Designing a minibinder against the O-methyltransferase mdmC

The target is the O-methyltransferase mdmC from Wallemia, possibly a single domain of it.

Target sequence: MSIYEQVDKYAERFLIGEDDGLGHAIENCTQNGLPPIRVSAMQGKFIMMQAKLIGARRILEVGTLGGYSTIWLARALSHNGELISCECSSDFAQVARSNVEYAKVAPKVDIRVGAALETISRLDDIPFDFVFIDADKSNSPNYLAESVKRTRKGAMIVIDNTIQDARSFLDPNNMTPNVLGNRQVYKLLQEYEARGELIATHQQIANEKGTDAFVLAVRV

Starting binder: QNHLTLYVTKDGVRVNGNFLKYSELKKLFGLKLSDSMTKEEKGKIVAKWFIDIGFDIDNIIIKIED

Predicted structure:
């Protein structure tokens, strides 16, 4: 266990404790062979708190995986709120549906299978209050652009893993699609800020590979 | 001095062990590439994009491949 995991485990003992819905989701994902790439409990609680702070009633999630972050986001919603979550894998979506059902958040959650940009193109005109982008990093620029179009003023857009691995990201020889997509996100954020459309920053987080980051952007 | 060599082909650009298809560059990253452009024109657009997204490049070498 890395020192970063040990610090998170310490905090989780006090700030998460025993959580049957989240514990089931983690175990069920492992049993079904889903990749272990979900947000940590501290990161999940962090994004939930952001959605709660702005009183989010309509949330878009890009990248469901096994529904771990989906549970956190659904918990932030008011009684009449809704969460639309996009997942390209029908197998992952099936696991996520069982997890959100077990966690007793299923009535608020609509998991849609398909390419996320196609799913988003079919949505109504009702704006989102909160967007969480946590999918294929090469497409993050497109997800950001769609999120800006489909959110109200005052909404928050969160983009996970915009660095992923600091050594790899900063390597001048690394021109893989994920790194290129993540760099393009920062360029687009600069452009959106220059036009007065967003205020954006990123929050560094520590992990086994050094530093990663969330981007936090507010529609203005 | 940081150098970047772009090998510009009919279907994409090879750079640092990666091959980036023009279709992917357009679809994923919004680069304004068209089939009517010469390989040199395409190479210049891709080169500028690498600089715009924060690669620290002092010199760009464009090599045209058939």
């Amino acid at each position: 266990m890395s020192i970063y995991e040990q610090v998170d485990k310490y905090a989780e003992r006090f700030l998460i404790g025993e959580d049957d819905g989240l514990g089931h989701a983690i175990e069920n994902c492992t049993q079904n062979g889903l990749p272990p790439i979900r947000v940590s409990a501290m990161q999940g609680k962090f994004i939930m708190m952001q959605a709660k702070l702005i009183g989010a009633r309509r949330i878009l999630e890009v990248g469901t995986l096994g529904g771990y972050s989906t549970i956190w986001l659904a918990r932030a919603l008011s009684h009449n709120g809704e969460l639309i979550s996009c997942e390209c894998s029908s197998d992952f979506a099936q696991v996520a549906r069982s997890n959100v059902e077990y966690a007793k958040v299923a009535p608020k959650v609509d998991i849609r299978v398909g390419a996320a940009l196609e799913t988003i193109s079919r949505l109504d005109d009702i704006p989102f209050d909160f967007v969480f982008i946590d999918a294929d990093k090469s497409n993050s620029p497109n997800y950001l652009a769609e999120s800006v179009k489909r959110t109200r003023k005052g909404a928050m857009i969160v983009i996970d893993n915009t660095i992923q691995d600091a050594r790899s990201f900063l390597d001048p020889n690394n021109m893989t699609p994920n790194v290129l997509g993540n760099r393009q996100v920062y360029k687009l954020l600069q452009e959106y800020e220059a036009r007065g459309e967003l205020i954006a920053t990123h929050q560094q987080i520590a992990n086994e590979k050094g530093t990663d980051a969330f981007v936090l952007a507010v529609r203005v | 001095q940081n150098h970047l060599t772009l090998y510009v082909t009919k279907d994409g650009v090879r750079v640092n062990g990666n091959f980036l298809k023009y279709s992917e560059l357009k679809k994923l990253f919004g680069l304004k590439l068209s089939d009517s452009m010469t390989k040199e024109e395409k190479g210049k657009i891709v080169a500028k994009w690498f600089i715009d997204i924060g690669f620290d490049i002092d010199n760009i070498i464009i090599k045209i491949e058939d």

Every structure and every effect on binding described here is predicted by computation rather than measured.

The first mutant, Gly54Ser, is predicted to be damaging. The binder's Gly54 sits in the loop after helix 2, where its backbone hydrogen-bonds to the target's Arg183. With serine there, the binder has no reliable placement on the target. Glycine allows backbone angles that other residues find costly, which may matter in this version of the loop.

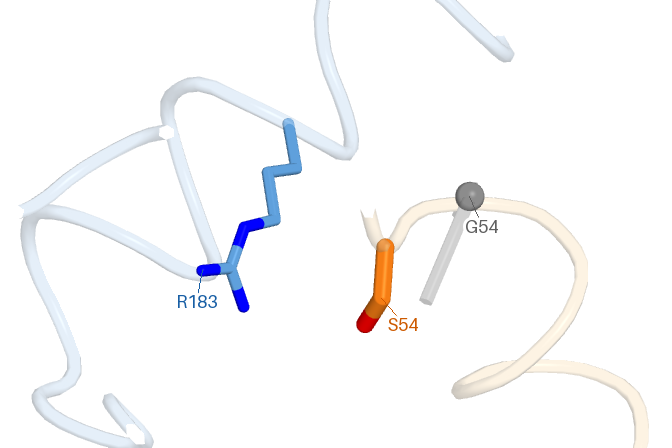
Gly54Ser beside the target's Arg183, with the old side chain in gray, the new one in orange and target residues in blue. Dashes in these pictures mark polar contacts in a single prediction; the text goes by what most predictions agree on, which may be fewer bonds.

Gly54Tyr, at the same position, is also predicted to be damaging. The binding pose becomes uncertain. Next door, the binder's Phe55 already covers the target's Pro172, Asn174, Met175, Leu180 and Arg183, so another ring may have nowhere to go.

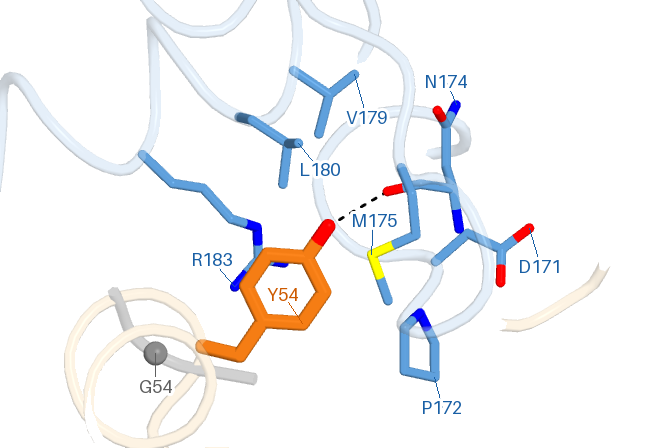
Gly54Tyr with the target's Pro172, Met175, Leu180 and Arg183.

Combining Asn16Leu, Asn18Tyr and Ile53Trp is predicted to be damaging. In the incumbent, the best design so far, loop residue Asn16 rests on the target's Asn173 and Met175, while Asn18 in strand 3 only grazes that region. Ile53, in helix 2, lies against the target's Leu180, Arg183 and Gln184. Tryptophan could be too bulky there, but no clear pose emerges and any of the swaps could be responsible.

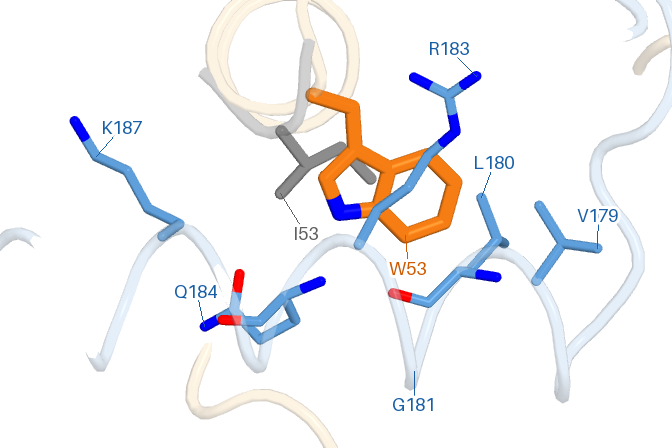
Ile53Trp, laid onto the earlier design's pose, near the target's Leu180, Arg183 and Gln184.

For Leu6Ala, the predicted effect is damaging. Leu6 lies in the binder's strand 1 and has no lasting contact with the target, so contacts don't explain why the pose becomes unreliable. The leucine may support the binder's own fold.

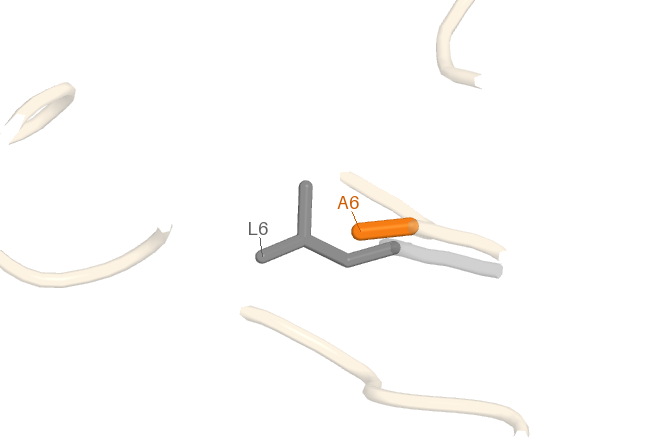
Leu6Ala, with no target residue close enough to draw.

A mutant carrying Val15Met, Leu28Tyr and Ile53Glu is predicted to be damaging. Val15, in strand 2, sits against the target's Met175, and Leu28, in helix 1, brushes the target around Ser138 and Asn142. Glutamate at binder position 53 might seem a partner for Arg183, but it also puts a charge where isoleucine covered the greasy Leu180. The mutant cannot be placed with confidence, so this is only one possible cause.

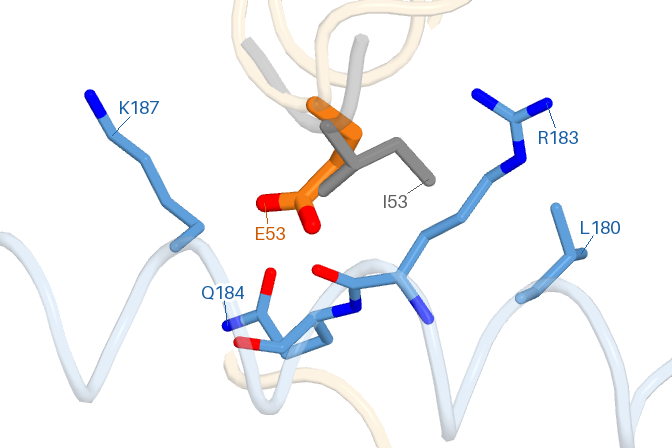
Ile53Glu, laid onto the earlier design's pose, with the target's Leu180, Arg183, Gln184 and Lys187.

Together, Leu4Val, Asn16Pro and Trp49Phe are predicted to be strongly advantageous. In strand 1, Val4 keeps the leucine's contact with the target's Met175 and adds Asn173, while Pro16 touches both more lightly than asparagine did. In helix 2, Phe49 stays on the target's Leu180 but gives up tryptophan's hydrogen bond to Gln184.

Elsewhere, the binder's Leu6, Leu28 and Phe29 gain contacts with Met175, Ser138 and Gln184 respectively, and its Leu20 leaves Leu180. Smaller side chains and a stiffer loop may let the binder seat better, though no single swap can take the credit. This mutant becomes the incumbent.

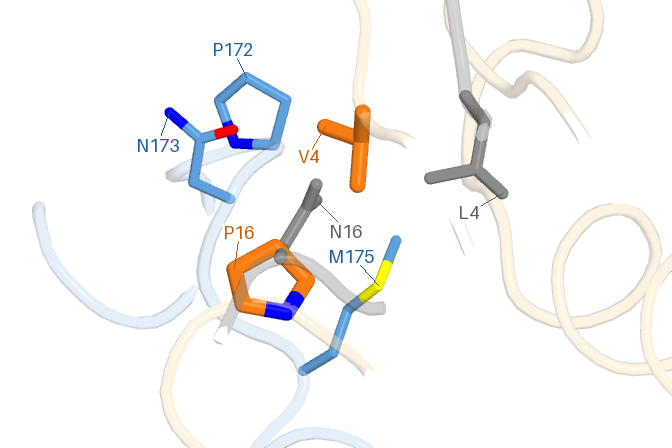
Asn16Pro and Leu4Val beside the target's Pro172, Asn173 and Met175.

On that background, Asn18Val, Val46Ile and Gly54Tyr are predicted to be very damaging. The binder's Asn18 only skims the target from Met175 to Pro177, and Val46 in helix 2 makes no steady contact. Tyrosine again goes in beside Phe55, and again no dependable pose results. Crowding is plausible, although the other swaps may contribute.

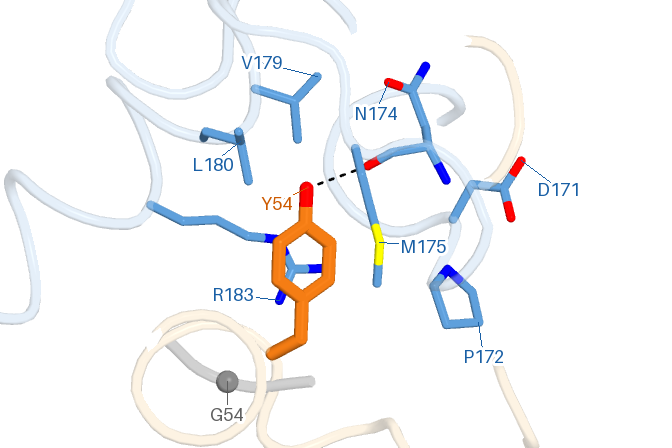
Gly54Tyr near the target's Pro172, Met175, Val179, Leu180 and Arg183.

The set Phe49Gln, Phe50Ser and Phe55Met is predicted to be severely damaging. All three binder rings lie on the target's Leu180, and Phe50 and Phe55 also cover Met175. Trading them for two polar side chains and a flexible one probably strips away too much hydrophobic surface, and the binder finds no settled position.

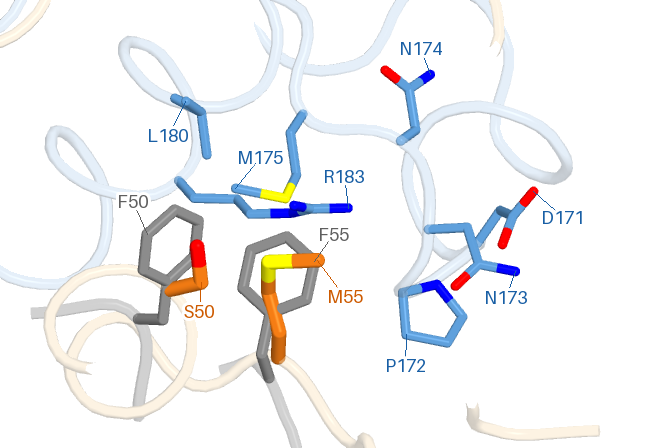
Phe55Met and Phe50Ser with the target's Pro172, Met175, Leu180 and Arg183.

Lys27Glu, Ile51Lys and Ile53Leu make a mutant whose predicted effect is highly damaging. Lys27, in helix 1, hydrogen-bonds to the target's Asn142 through its backbone, which glutamate could do in principle. Ile51, in helix 2, has no regular contact, so a charge there might disturb the binder itself. Leucine keeps position 53 greasy but changes its shape against the target's Leu180. With the pose in doubt, these effects cannot be separated.

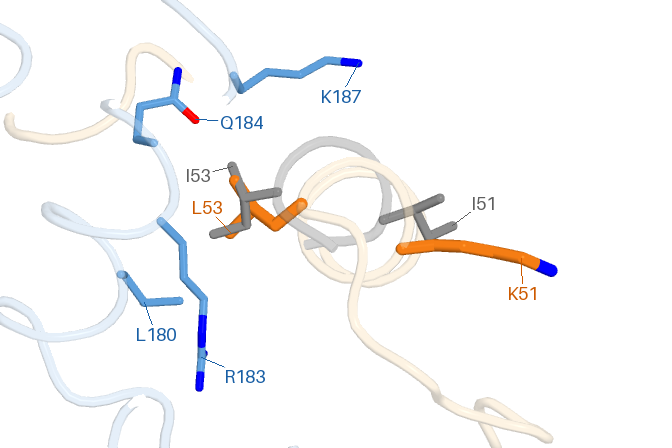
Ile53Leu and Ile51Lys near the target's Leu180, Arg183, Gln184 and Lys187.

On its own, Phe55Pro is predicted to be advantageous. Proline keeps the phenylalanine's contacts with the target's Pro172 and Arg183, releases Met175 and Leu180, and reaches Leu170. The binder's Asn2 and Val4 now meet Pro172, and Pro16 settles onto Asn173. Meanwhile Leu6 loses Met175, and Ile53 loses its backbone hydrogen bond to Arg183. Proline may hold the loop in a useful shape, and a large ring appears unnecessary here. The swap is carried forward.

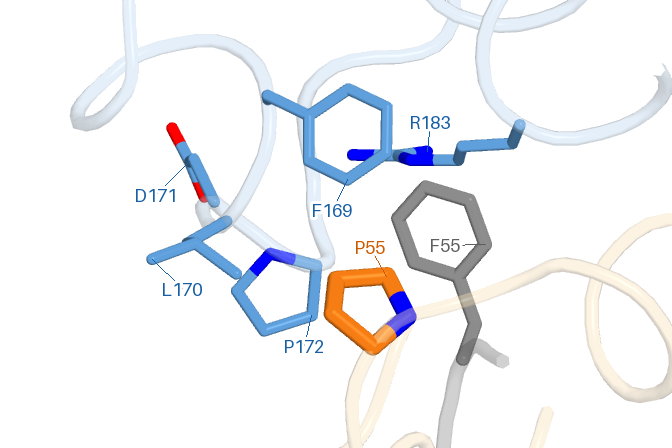
Phe55Pro, with the old binder laid onto the new pose, beside the target's Leu170, Pro172 and Arg183.

Next comes Val4Ala, which is predicted to be damaging. Valine lies snugly against the target's Pro172, Asn173 and Met175, whereas alanine scarcely reaches them. A lone methyl group seems too small to cover this loop.

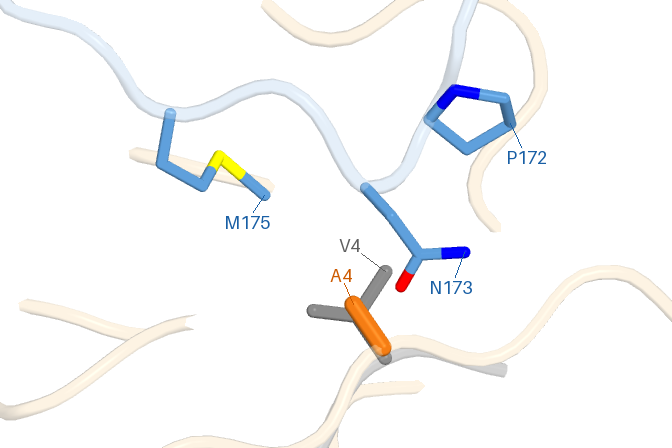
Val4Ala with the target's Pro172, Asn173 and Met175.

The combination of Phe50Ile, Gly54Tyr and Asp56Glu is predicted to be advantageous. Ile50 keeps the target's Met175 but lets go of Leu180. Where glycine only grazed Arg183, Tyr54 spreads over the target's Pro172, Met175, Leu180 and Arg183. In the same binder loop, Glu56 forms a salt bridge with Arg183 that the shorter aspartate did not. The binder's Pro16 also gains packing and a backbone-to-backbone hydrogen bond with Met175, and Leu20 returns to Leu180, while Asn2 and Val4 leave Pro172 and Val4 leaves Asn173.

Tyr54 now covers the patch that Phe55 once held. Its earlier appearances had phenylalanines at both 50 and 55, so shrinking those neighbors probably made room, although its own contribution is not isolated. All three swaps join the incumbent.

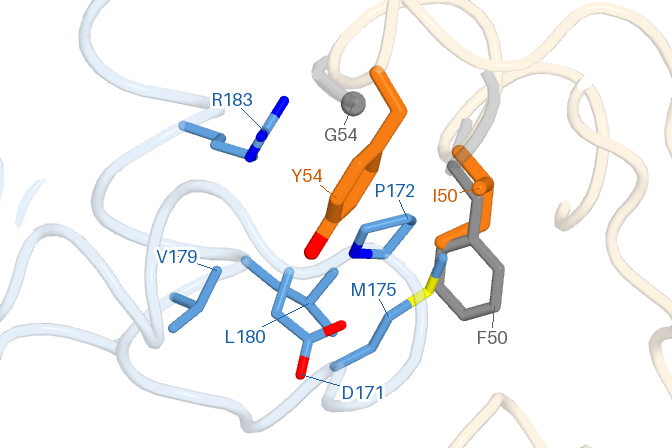
Gly54Tyr and Phe50Ile with the target's Pro172, Met175, Leu180 and Arg183.

With Leu28Lys, Phe29Ile and Glu56Asp, the change is predicted to be very damaging. By now the binder's Leu28 rests on the target's Ser138 and hydrogen-bonds through its backbone to Asn142. Its helix 1 neighbor Phe29 covers Pro177, Leu180 and Gln184. Isoleucine offers less surface than that ring, and aspartate may fall short of Arg183, but no trustworthy pose is available to check either idea.

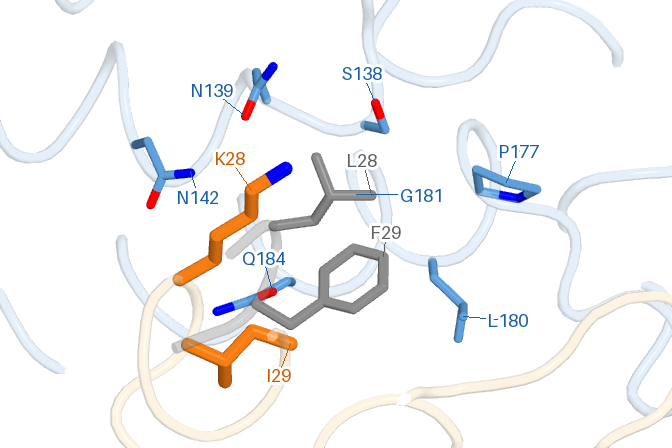
Phe29Ile and Leu28Lys near the target's Ser138, Asn142, Pro177, Leu180 and Gln184.

Introducing Pro16Met, Leu28Phe and Ile57Gln is predicted to be strongly damaging, and leaves the binder's placement unresolved. Methionine may loosen the binder loop that bonds to the target's Met175, and phenylalanine may crowd Ser138. Glutamine puts a polar group where loop residue Ile57 lay on the target's Pro172. Any of these could account for the result.

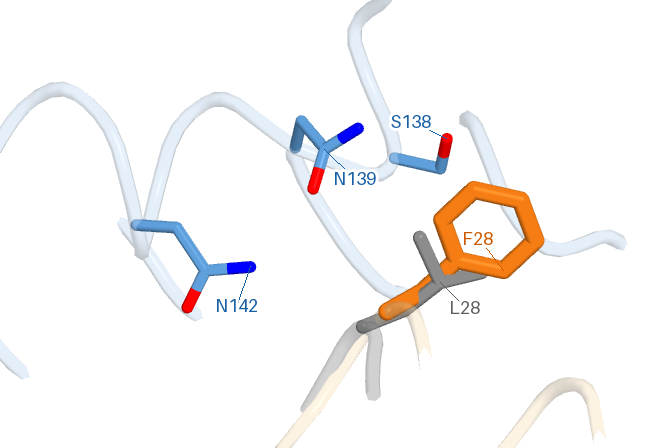
Leu28Phe beside the target's Ser138, Asn139 and Asn142.

In helix 2, Ile50Met, Asp52Asn and Ile53Asn are together predicted to be severely damaging. In the incumbent, Ile50 sits on the target's Met175 and Asp52 just brushes Lys187. Ile53 spans Leu180, Arg183, Gln184 and Lys187, with its backbone again bonded to Arg183. The mutant has no convincing pose. Asparagine seems a poor cover for that largely hydrocarbon surface, though it is not tested alone.

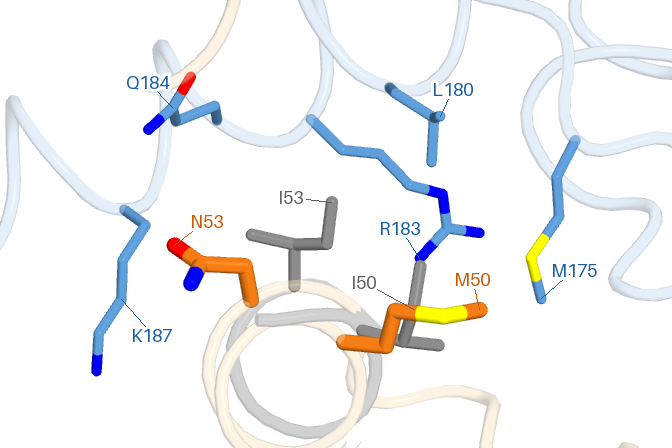
Ile53Asn and Ile50Met, laid onto the earlier design's pose, with the target's Met175, Leu180, Arg183 and Lys187.

The single swap Glu56Trp is predicted to be highly damaging. The salt bridge to the target's Arg183 disappears, and tryptophan finds no steady contact in return. This suggests that the charge pairing matters in this loop and that bulk cannot replace it.

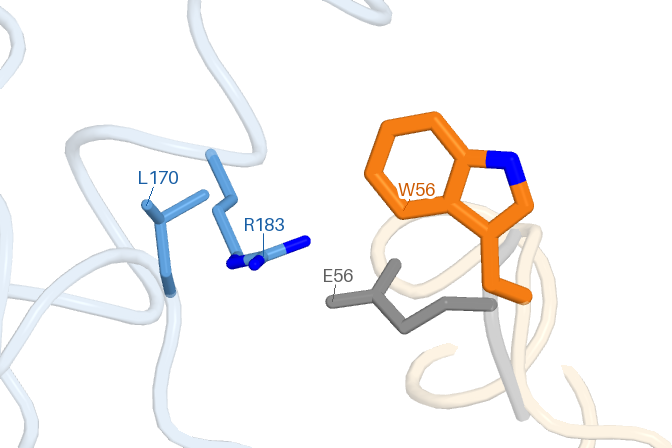
Glu56Trp near the target's Leu170 and Arg183.

The best design overall carries Leu4Val, Asn16Pro, Trp49Phe, Phe50Ile, Gly54Tyr, Phe55Pro and Asp56Glu. It is predicted to be far better than the start, with a confidently modelled interface.

Final binder: QNHVTLYVTKDGVRVPGNFLKYSELKKLFGLKLSDSMTKEEKGKIVAKFIIDIYPEIDNIIIKIED

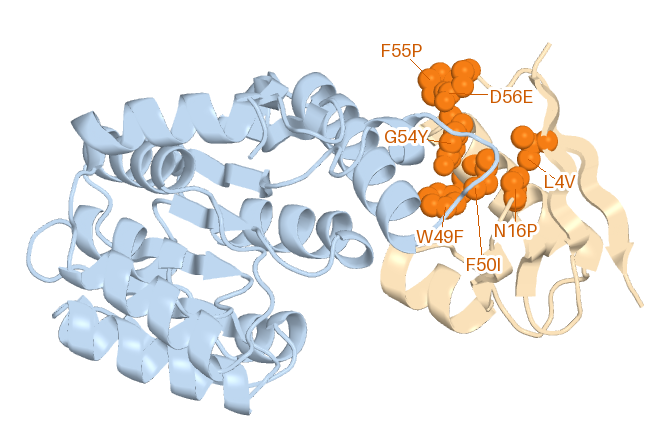
The whole final complex, with the target in pale blue, the binder in pale orange and side chains that differ from the start as orange spheres.

The predictions favor a binder that covers the target's Met175 and Leu180 with well-fitted hydrophobic side chains. Val4, Val15, Pro16 and Ile50 surround Met175, while Leu20, Phe29, Phe49 and Ile53 lie on Leu180. Tyr54 bridges the two, with proline beside it at 55 and Ile57 on the target's Pro172. Around this core, the models favor a long acidic side chain at 56 for the target's Arg183. They also show backbone hydrogen bonds from Pro16 to Met175, Lys27 and Leu28 to Asn142, Phe29 to Gln184, and Ile53 to Arg183.

The predictions argue against alanine at binder position 4, tryptophan at 56 and, at least in the starting design, alanine at 6 or serine at 54. They also disfavor tyrosine at 54 while phenylalanines remain at 50 and 55. Replacing Ile53 or making the hydrophobic face polar looks risky too, though that evidence comes only from mutants with several swaps.